Client: How can a small protein grip a site where greasy side chains lie among charged ones? My target is nicotinamide-nucleotide adenylyltransferase.

Target sequence: MKKSTRALFLGRFQPYHNGHDAVIRKITAEVNELIIAVGSAQYSHTLRDPFTAGERIMMITRALAGLKSTKYVLPIEDIEQNALYVAHIRRLTPAFDLVYSNNSLVIRLFEEAGIAVKQLPLIDRGHLWGTKIRDLMTQGGLWQTYVPPAVCTIIEEIGGIERLQQIQQSDLLSTGPSSSASSPRRGESD

Starting minibinder: MSETYIPGVFGPYEDEEGRLWALIPVYRDTPGEVPVQLDFKEVEIEADEAEALALAEAFVEEHE

Modelled complex:
Amino acid sequence: MKKSTRALFLGRFQPYHNGHDAVIRKITAEVNELIIAVGSAQYSHTLRDPFTAGERIMMITRALAGLKSTKYVLPIEDIEQNALYVAHIRRLTPAFDLVYSNNSLVIRLFEEAGIAVKQLPLIDRGHLWGTKIRDLMTQGGLWQTYVPPAVCTIIEEIGGIERLQQIQQSDLLSTGPSSSASSPRRGESD
Amino acid sequence: MSETYIPGVFGPYEDEEGRLWALIPVYRDTPGEVPVQLDFKEVEIEADEAEALALAEAFVEEHE
């Protein structure tokens, strides 16, 4: 039995996919409680961030409904001042004593604040997987196999594929022909 | 009506030794219920996404 531990895992979840799901399930096997922080919570309805924080919370909640571990799914907006990053997160979450991240900036910021960080070795190389899944959605490809079925159902219920395709059409008309319209962002599992 | 089984996939992804892996979850989908993850496995693969998808289909058949 592991000590009573509450950990933090932060991602964008645009959308929540099978890589995220596997990482979360592995974490919950070794900690008592997990805070799942939905980062970049202020963004939606763009090619890079098509889904609202509320929609992403619903994806995560439904995908994990059969998992008995205590989970807190919480939206966290970005801030611009890196020096305030840890305090910003601590203000919006229950106390935690462990962070799971493979992101080097996140690791550095939490370590400078004296909070332990554990790296996930393999599955969370994944900021490209969010991009791949979104590309499949806009192109009409087979994206469904890469997300939990509950996530697939939610995306279909909200008209998410049509939303993405309409955004792509609007971006092409306003910015010229580019296959990638999104700006890079720091810090979150994709 | 009757249950169906849904394959999933994530991968390929690479370990620190350069080996390729696929994550293959399987779900049971019962009408009127939220799909339940029955099992998953991480499988070393040699090639690519097509190999991972073929393994996902085979893994589903083991559960049916």
């Amino acid at each position: 039995m592991k000590k009573s531990t509450r950990a933090l895992f932060l991602g964008r979840f645009q959308p929540y996919h099978n890589g995220h799901d596997a990482v979360i399930r592995k974490i919950t096997a070794e900690v008592n409680e997990l805070i799942i922080a939905v980062g970049s919570a202020q963004y939606s309805h763009t090619l890079r961030d098509p889904f609202t924080a509320g929609e992403r919370i619903m994806m995560i909640t439904r995908a994990l409904a059969g998992l008995k571990s205590t989970k807190y799914v919480l939206p966290i907006e970005d801030i611009e001042q890196n020096a305030l990053y840890v305090a910003h997160i601590r203000r919006l979450t229950p106390a935690f004593d462990l962070v799971y991240s493979n992101n080097s900036l996140v690791i550095r910021l939490f370590e400078e604040a004296g909070i332990a960080v554990k790296q996930l070795p393999l599955i969370d190389r994944g900021h490209l997987w969010g991009t791949k899944i979104r590309d499949l959605m806009t192109q009409g490809g087979l994206w469904q196999t890469y997300v939990p079925p509950a996530v697939c159902t939610i995306i279909e219920e909200i008209g998410g594929i049509e939303r993405l395709q309409q955004i792509q059409q609007s971006d092409l008309l306003s910015t010229g022909p580019s296959s990638s319209a999104s700006s890079p962002r720091r810090g979150e599992s994709d | 009506m009757s249950e169906t089984y849904i394959p999933g996939v994530f991968g390929p992804y690479e370990d620190e030794e350069g080996r390729l892996w696929a994550l293959i979850p399987v779900y049971r989908d019962t009408p009127g219920e939220v799909p339940v993850q029955l099992d998953f496995k991480e499988v070393e693969i040699e090639a690519d996404e097509a190999e991972a998808l073929a393994l996902a289909e085979a893994f589903v058949e083991e559960h049916e």

Consultant: It has to cover nonpolar surface while leaving charges paired or exposed to water. Initially, the binder's first strand lies against target Asn18, Trp129, Thr145 and Tyr146, while binder glutamates pair with target Lys26, Arg125 and Lys132. All structures and outcomes here are predicted, not measured.

Client: What comes of the first round, p.Gly8Ala, p.Glu16Asp and p.Glu49Phe?

Consultant: The variant scores far below the start and is dropped. Phenylalanine at binder helix position 49 cannot keep glutamate's salt bridge to target Lys132 or hydrogen bond to Tyr146. That may matter, but no reliable complex emerges, and the strand and loop edits could also contribute.

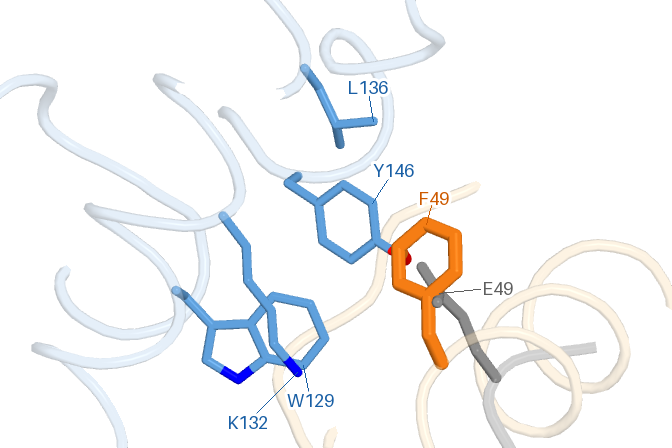
The p.Glu49Phe edit, with the old side chain gray, the new one orange, and target Trp129, Lys132 and Tyr146 blue. Only one of the repeated predictions is pictured each time, with dashes for its possible hydrogen bonds; the discussion ignores those that don't recur across predictions.

Client: What about p.Phe10Leu, p.Glu14Val and p.Glu42Gly?

Consultant: Predicted binding is far weaker, so the start stays. On the binder's strands, Phe10 nestles against target residues including Ile123 and Trp129, while Glu14 and Glu42 pair with target Arg125 and Lys26. Removing both charges could be costly, though the variant cannot be placed with confidence.

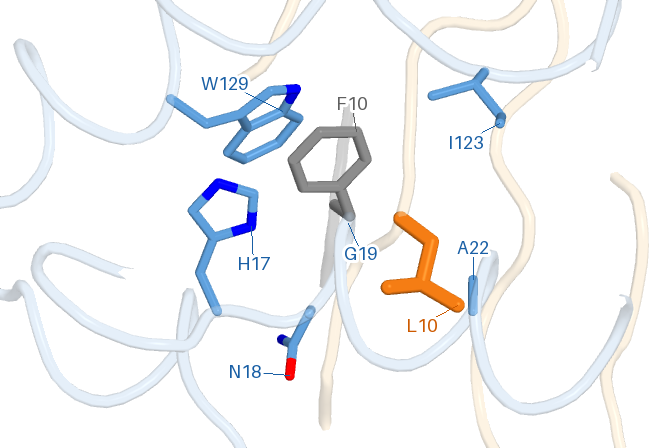
The p.Phe10Leu edit among target His17, Asn18, Ile123 and Trp129.

Client: And p.Glu42Asp alone?

Consultant: Predicted affinity decreases from the start, so glutamate remains. Aspartate keeps the charge on the binder's fourth strand but loses the salt bridge to target Lys26, probably because it is one methylene shorter.

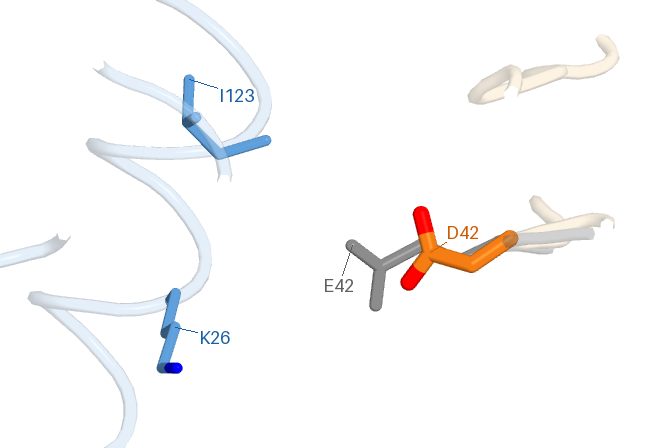
The p.Glu42Asp edit beside target Lys26 and Ile123.

Client: How does the round with p.Val9Leu, p.Phe10Ile and p.Pro25Ala go?

Consultant: It scores above the start and becomes the best design so far. Binder Leu9 preserves valine's contacts, including backbone hydrogen bonds to target Asn18 and Thr145. Ile10 stays against target Ile123 and Trp129, trading His17 for Tyr146. On the third strand, Ala25 gives up proline's faint touch on target Asn18, and elsewhere binder Phe40 gains contact with target Lys26. The sheet may seat better, but no single edit can take the credit.

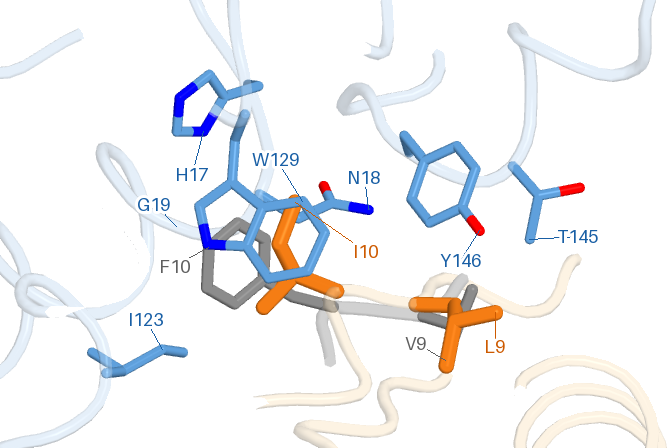
The p.Phe10Ile and p.Val9Leu edits with target Asn18, Trp129, Thr145 and Tyr146.

Client: What does p.Pro12Ile do?

Consultant: It is computed to be highly unfavorable and is discarded. Binder Pro12 only grazes target Trp129, so lost contact hardly explains why no dependable complex appears. Perhaps its ring holds the loop in shape.

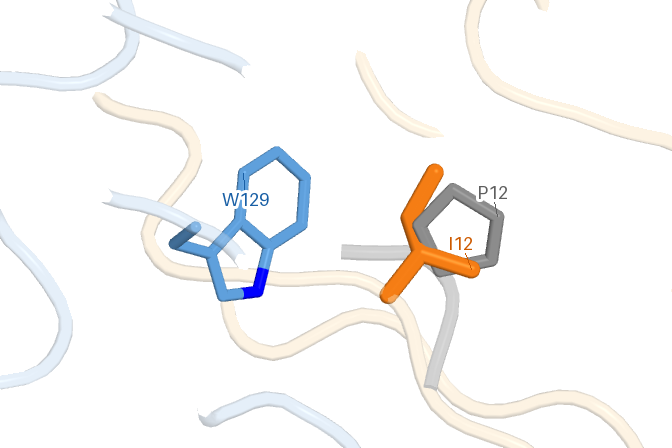
The p.Pro12Ile edit next to target Trp129.

Client: And p.Leu9Phe with p.Ile10Asn?

Consultant: Predicted affinity is much lower, and neither is kept. Asparagine puts a polar amide where binder Ile10 covers target Ile123 and Trp129, and phenylalanine may crowd the strand near target Thr145. Either could hurt, but the variant's placement is too uncertain to tell.

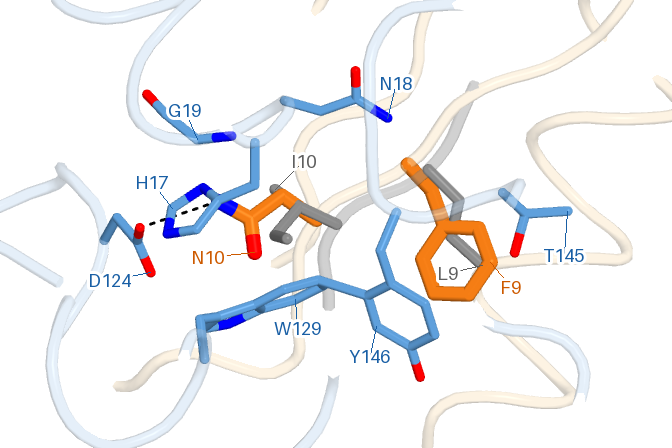
The p.Ile10Asn and p.Leu9Phe edits near target Asn18, Trp129, Thr145 and Tyr146.

Client: What follows from p.Pro7His, p.Gly11Phe and p.Leu23Ile?

Consultant: They score far below the best design so far, which stands. Binder Pro7 skims target Thr145, loop residue Gly11 lies close to target Trp129, and third-strand Leu23 rests on target Ala22 and Ile123. A ring might not fit where glycine sits, although no credible complex is available to check.

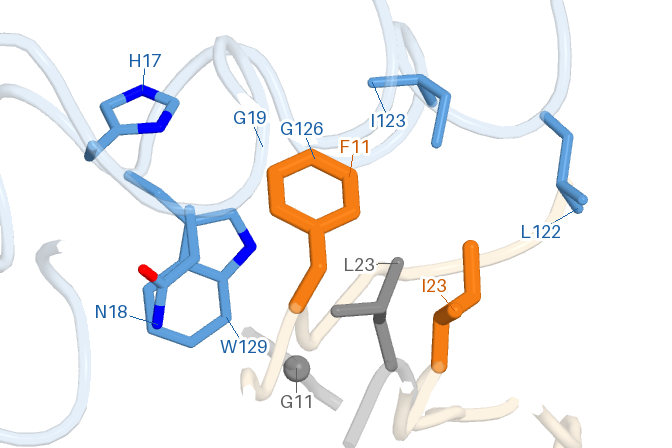
The p.Gly11Phe and p.Leu23Ile edits with target Asn18, Leu122, Ile123 and Trp129.

Client: How about p.Leu9Arg, p.Gly11Val and p.Glu16Asp?

Consultant: Predicted binding is much weaker, so these are dropped too. Arginine brings charge to a packing position, valine restricts a glycine backbone, and aspartate shortens binder Glu16, which now pairs with target Arg125. These remain possible causes, since the binder finds no convincing position.

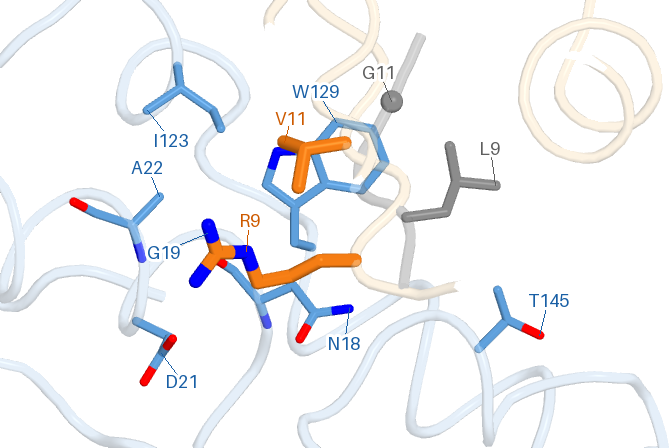
The p.Leu9Arg and p.Gly11Val edits, overlaid on the earlier design's pose, near target Asn18, Trp129 and Thr145.

Client: What happens with p.Pro7Gln and p.Tyr27Trp?

Consultant: Predicted affinity increases, and both are carried forward. On the binder's first strand, Gln7 hydrogen-bonds to target Thr145, which proline only brushes. On the third, Trp27 loses tyrosine's hydrogen bond to target Asn18, but its broader ring reaches Asp21 as well as Pro148 and Pro149. Binder Val34 also meets target Ala65. Together, the gains apparently outweigh lost salt bridges to target Lys26 and Lys132.

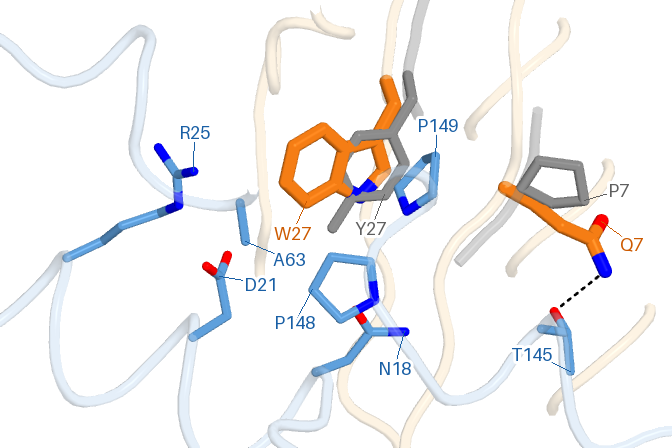
The p.Tyr27Trp and p.Pro7Gln edits with target Asp21, Thr145, Pro148 and Pro149.

Client: And the round with p.Gln37Lys?

Consultant: Predicted binding is stronger, making this the best design so far. On the binder's fourth strand, glutamine's hydrogen bonds to target Asp21 and Arg25 give way to a salt bridge with Asp21. Lysine still lies along Arg25, so the pairing seems worth the nearby like charge. Binder Tyr13 also gains contact with target Ile123 and His127 while leaving Arg125.

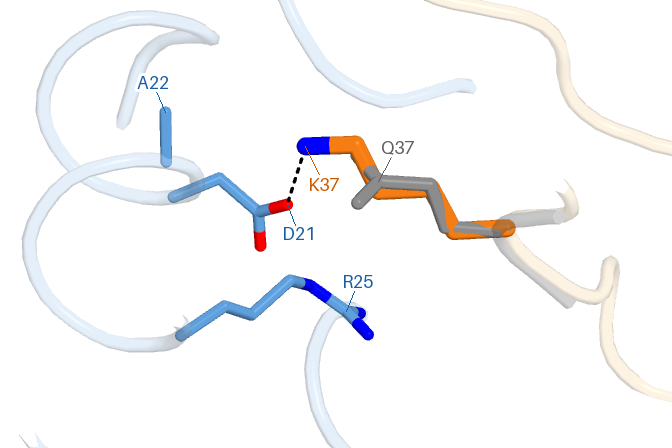
The p.Gln37Lys edit beside target Asp21, Ala22 and Arg25.

Client: What is the effect of p.Phe40Asp?

Consultant: Predicted affinity is about the same, and phenylalanine stays. This fourth-strand ring covers target Ala22, Arg25 and Lys26, whereas aspartate scarcely reaches Ala22. A negative charge near those basic residues might compensate, as might a new backbone hydrogen bond from binder Pro12 to target Trp129.

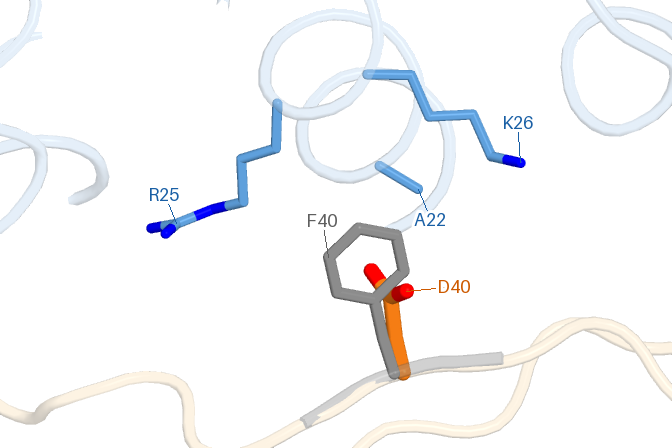
The p.Phe40Asp edit facing target Ala22, Arg25 and Lys26.

Client: How do p.Ile6Met, p.Gly8Glu and p.Pro35Ser fare?

Consultant: The set is computed to be very unfavorable and is left behind. Binder Ile6 and loop residue Pro35 both lean on target Pro149, while Gly8 sits near target Asn18 and Thr145. Disturbed packing or a crowded glutamate could explain the absence of a trustworthy complex.

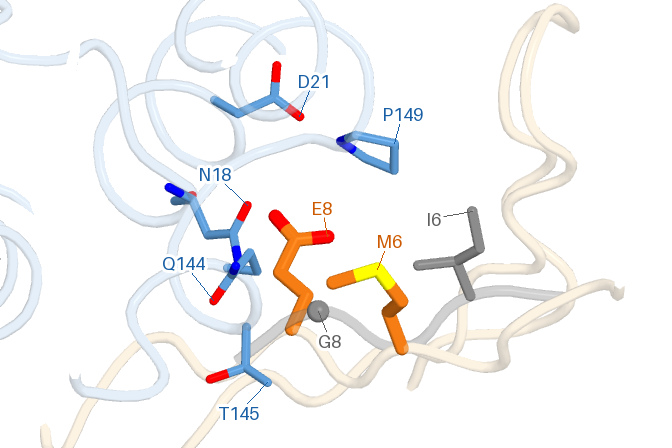
The p.Gly8Glu and p.Ile6Met edits near target Asn18, Asp21, Thr145 and Pro149.

Client: What about p.Gln7Ala with p.Trp27Tyr?

Consultant: That scores below the best design so far, which is retained. Binder Ala7 lacks the amide that bonds to target Thr145, and Tyr27 keeps target Pro148 and Pro149 but loses Asp21. This supports the glutamine and tryptophan pair without separating their contributions.

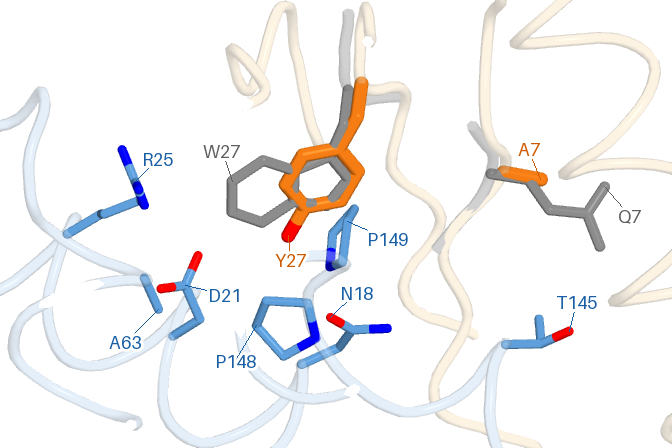
The p.Trp27Tyr and p.Gln7Ala edits with target Asp21, Thr145, Pro148 and Pro149.

Client: And p.Lys37Arg with p.Glu42Ile?

Consultant: Predicted affinity decreases sharply, and neither is adopted. Binder Arg37 makes the same contacts as lysine, but Ile42 loses glutamate's hold on target Ile123 and its salt bridge to Lys26, present again in the best design so far. Binder Tyr13 and Leu23 also lose some packing. Given the earlier aspartate result, position 42 is the likelier cause, though arginine may contribute.

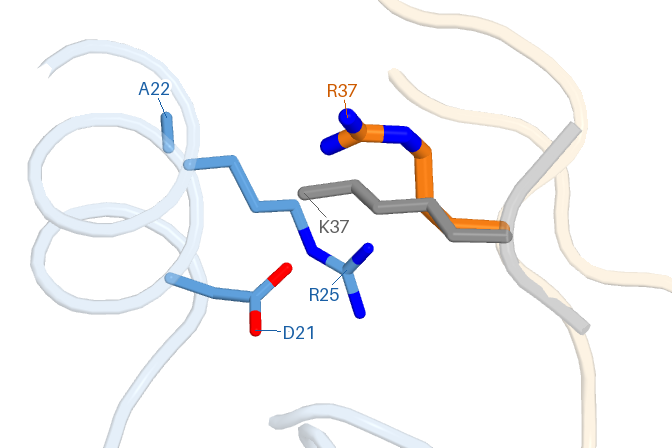
The p.Lys37Arg edit beside target Asp21, Ala22 and Arg25.

Client: Where do p.Gln7Pro, p.Ile10Phe and p.Glu49Asp lead?

Consultant: To lower predicted affinity, so nothing changes. Binder Pro7 forfeits the hydrogen bond to target Thr145, and Phe10 gains target Gly19 and Ile123 but loses Tyr146. Binder Glu49 is by now bonded to target Lys132 and Tyr146, and aspartate, seemingly too short, makes neither bond. Any of these losses could matter.

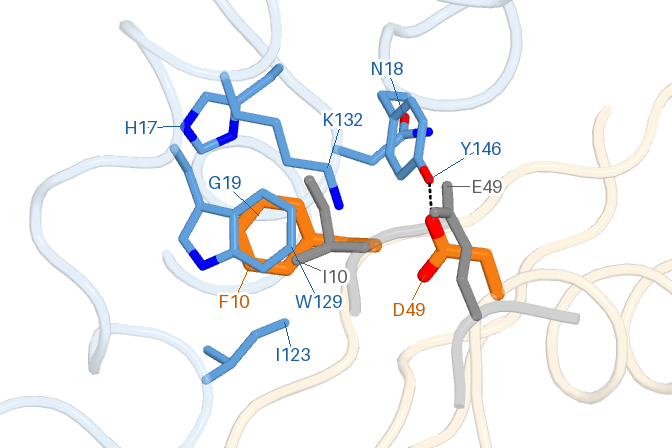
The p.Ile10Phe and p.Glu49Asp edits among target Ile123, Trp129, Lys132 and Tyr146.

Client: What of p.Pro35His and p.Glu49Trp?

Consultant: Predicted binding is far weaker, and both are rejected. Histidine replaces the binder proline resting on target Pro149, and tryptophan removes the charge that pairs with target Lys132. With no reliable placement, their separate effects are unclear.

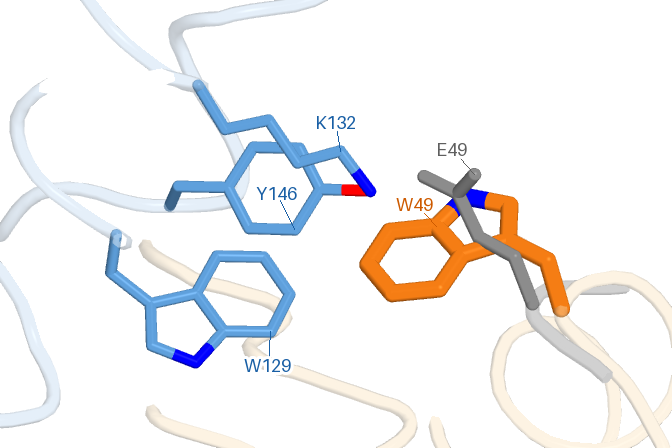
The p.Glu49Trp edit, overlaid on the earlier design's pose, with target Trp129, Lys132 and Tyr146.

Client: Which design is best overall?

Consultant: The one carrying p.Pro7Gln, p.Val9Leu, p.Phe10Ile, p.Pro25Ala, p.Tyr27Trp and p.Gln37Lys. It scores far above the start, and its interface is confidently predicted.

Final sequence: MSETYIQGLIGPYEDEEGRLWALIAVWRDTPGEVPVKLDFKEVEIEADEAEALALAEAFVEEHE

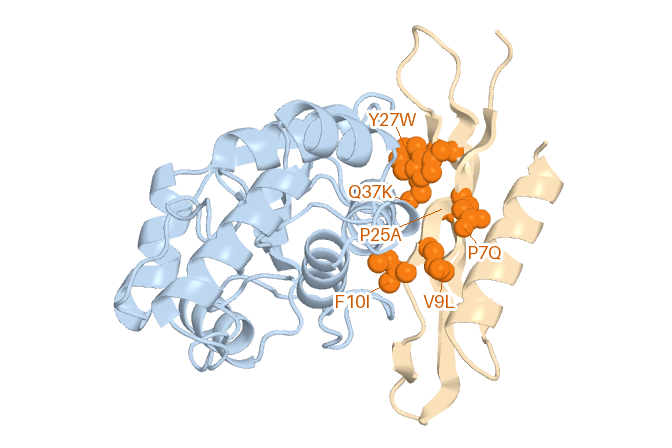
The whole final complex, with the target pale blue, the binder pale orange and side chains that differ from the start as orange spheres.

Client: So what does this target want from a binder?

Consultant: The predictions favor a first strand that hydrogen-bonds to target Asn18 and Thr145 through the backbone of position 9, with aliphatic side chains at 9 and 10 and a hydrogen-bonding Gln7. Nonpolar groups flank it: binder Ile6, Trp27 and Pro35 around target Pro149, and binder Tyr13, Trp21 and Leu23 over the target's Leu122 and Ile123 patch. The preferences at 7, 9, 10 and 27 rest on combined edits.

Single edits support lysine at 37, opposite target Asp21, and the full reach of glutamate at 42, opposite target Lys26, while position 40 tolerates either phenylalanine or aspartate. Binder Glu16 and Glu49 complete the charge pairing with target Arg125 and Lys132. The predictions argue against shortening Glu42 or putting isoleucine in place of Pro12 and, less certainly because other edits accompany them, against replacing Glu49, making 9 or 10 polar, or enlarging Gly8 or Gly11.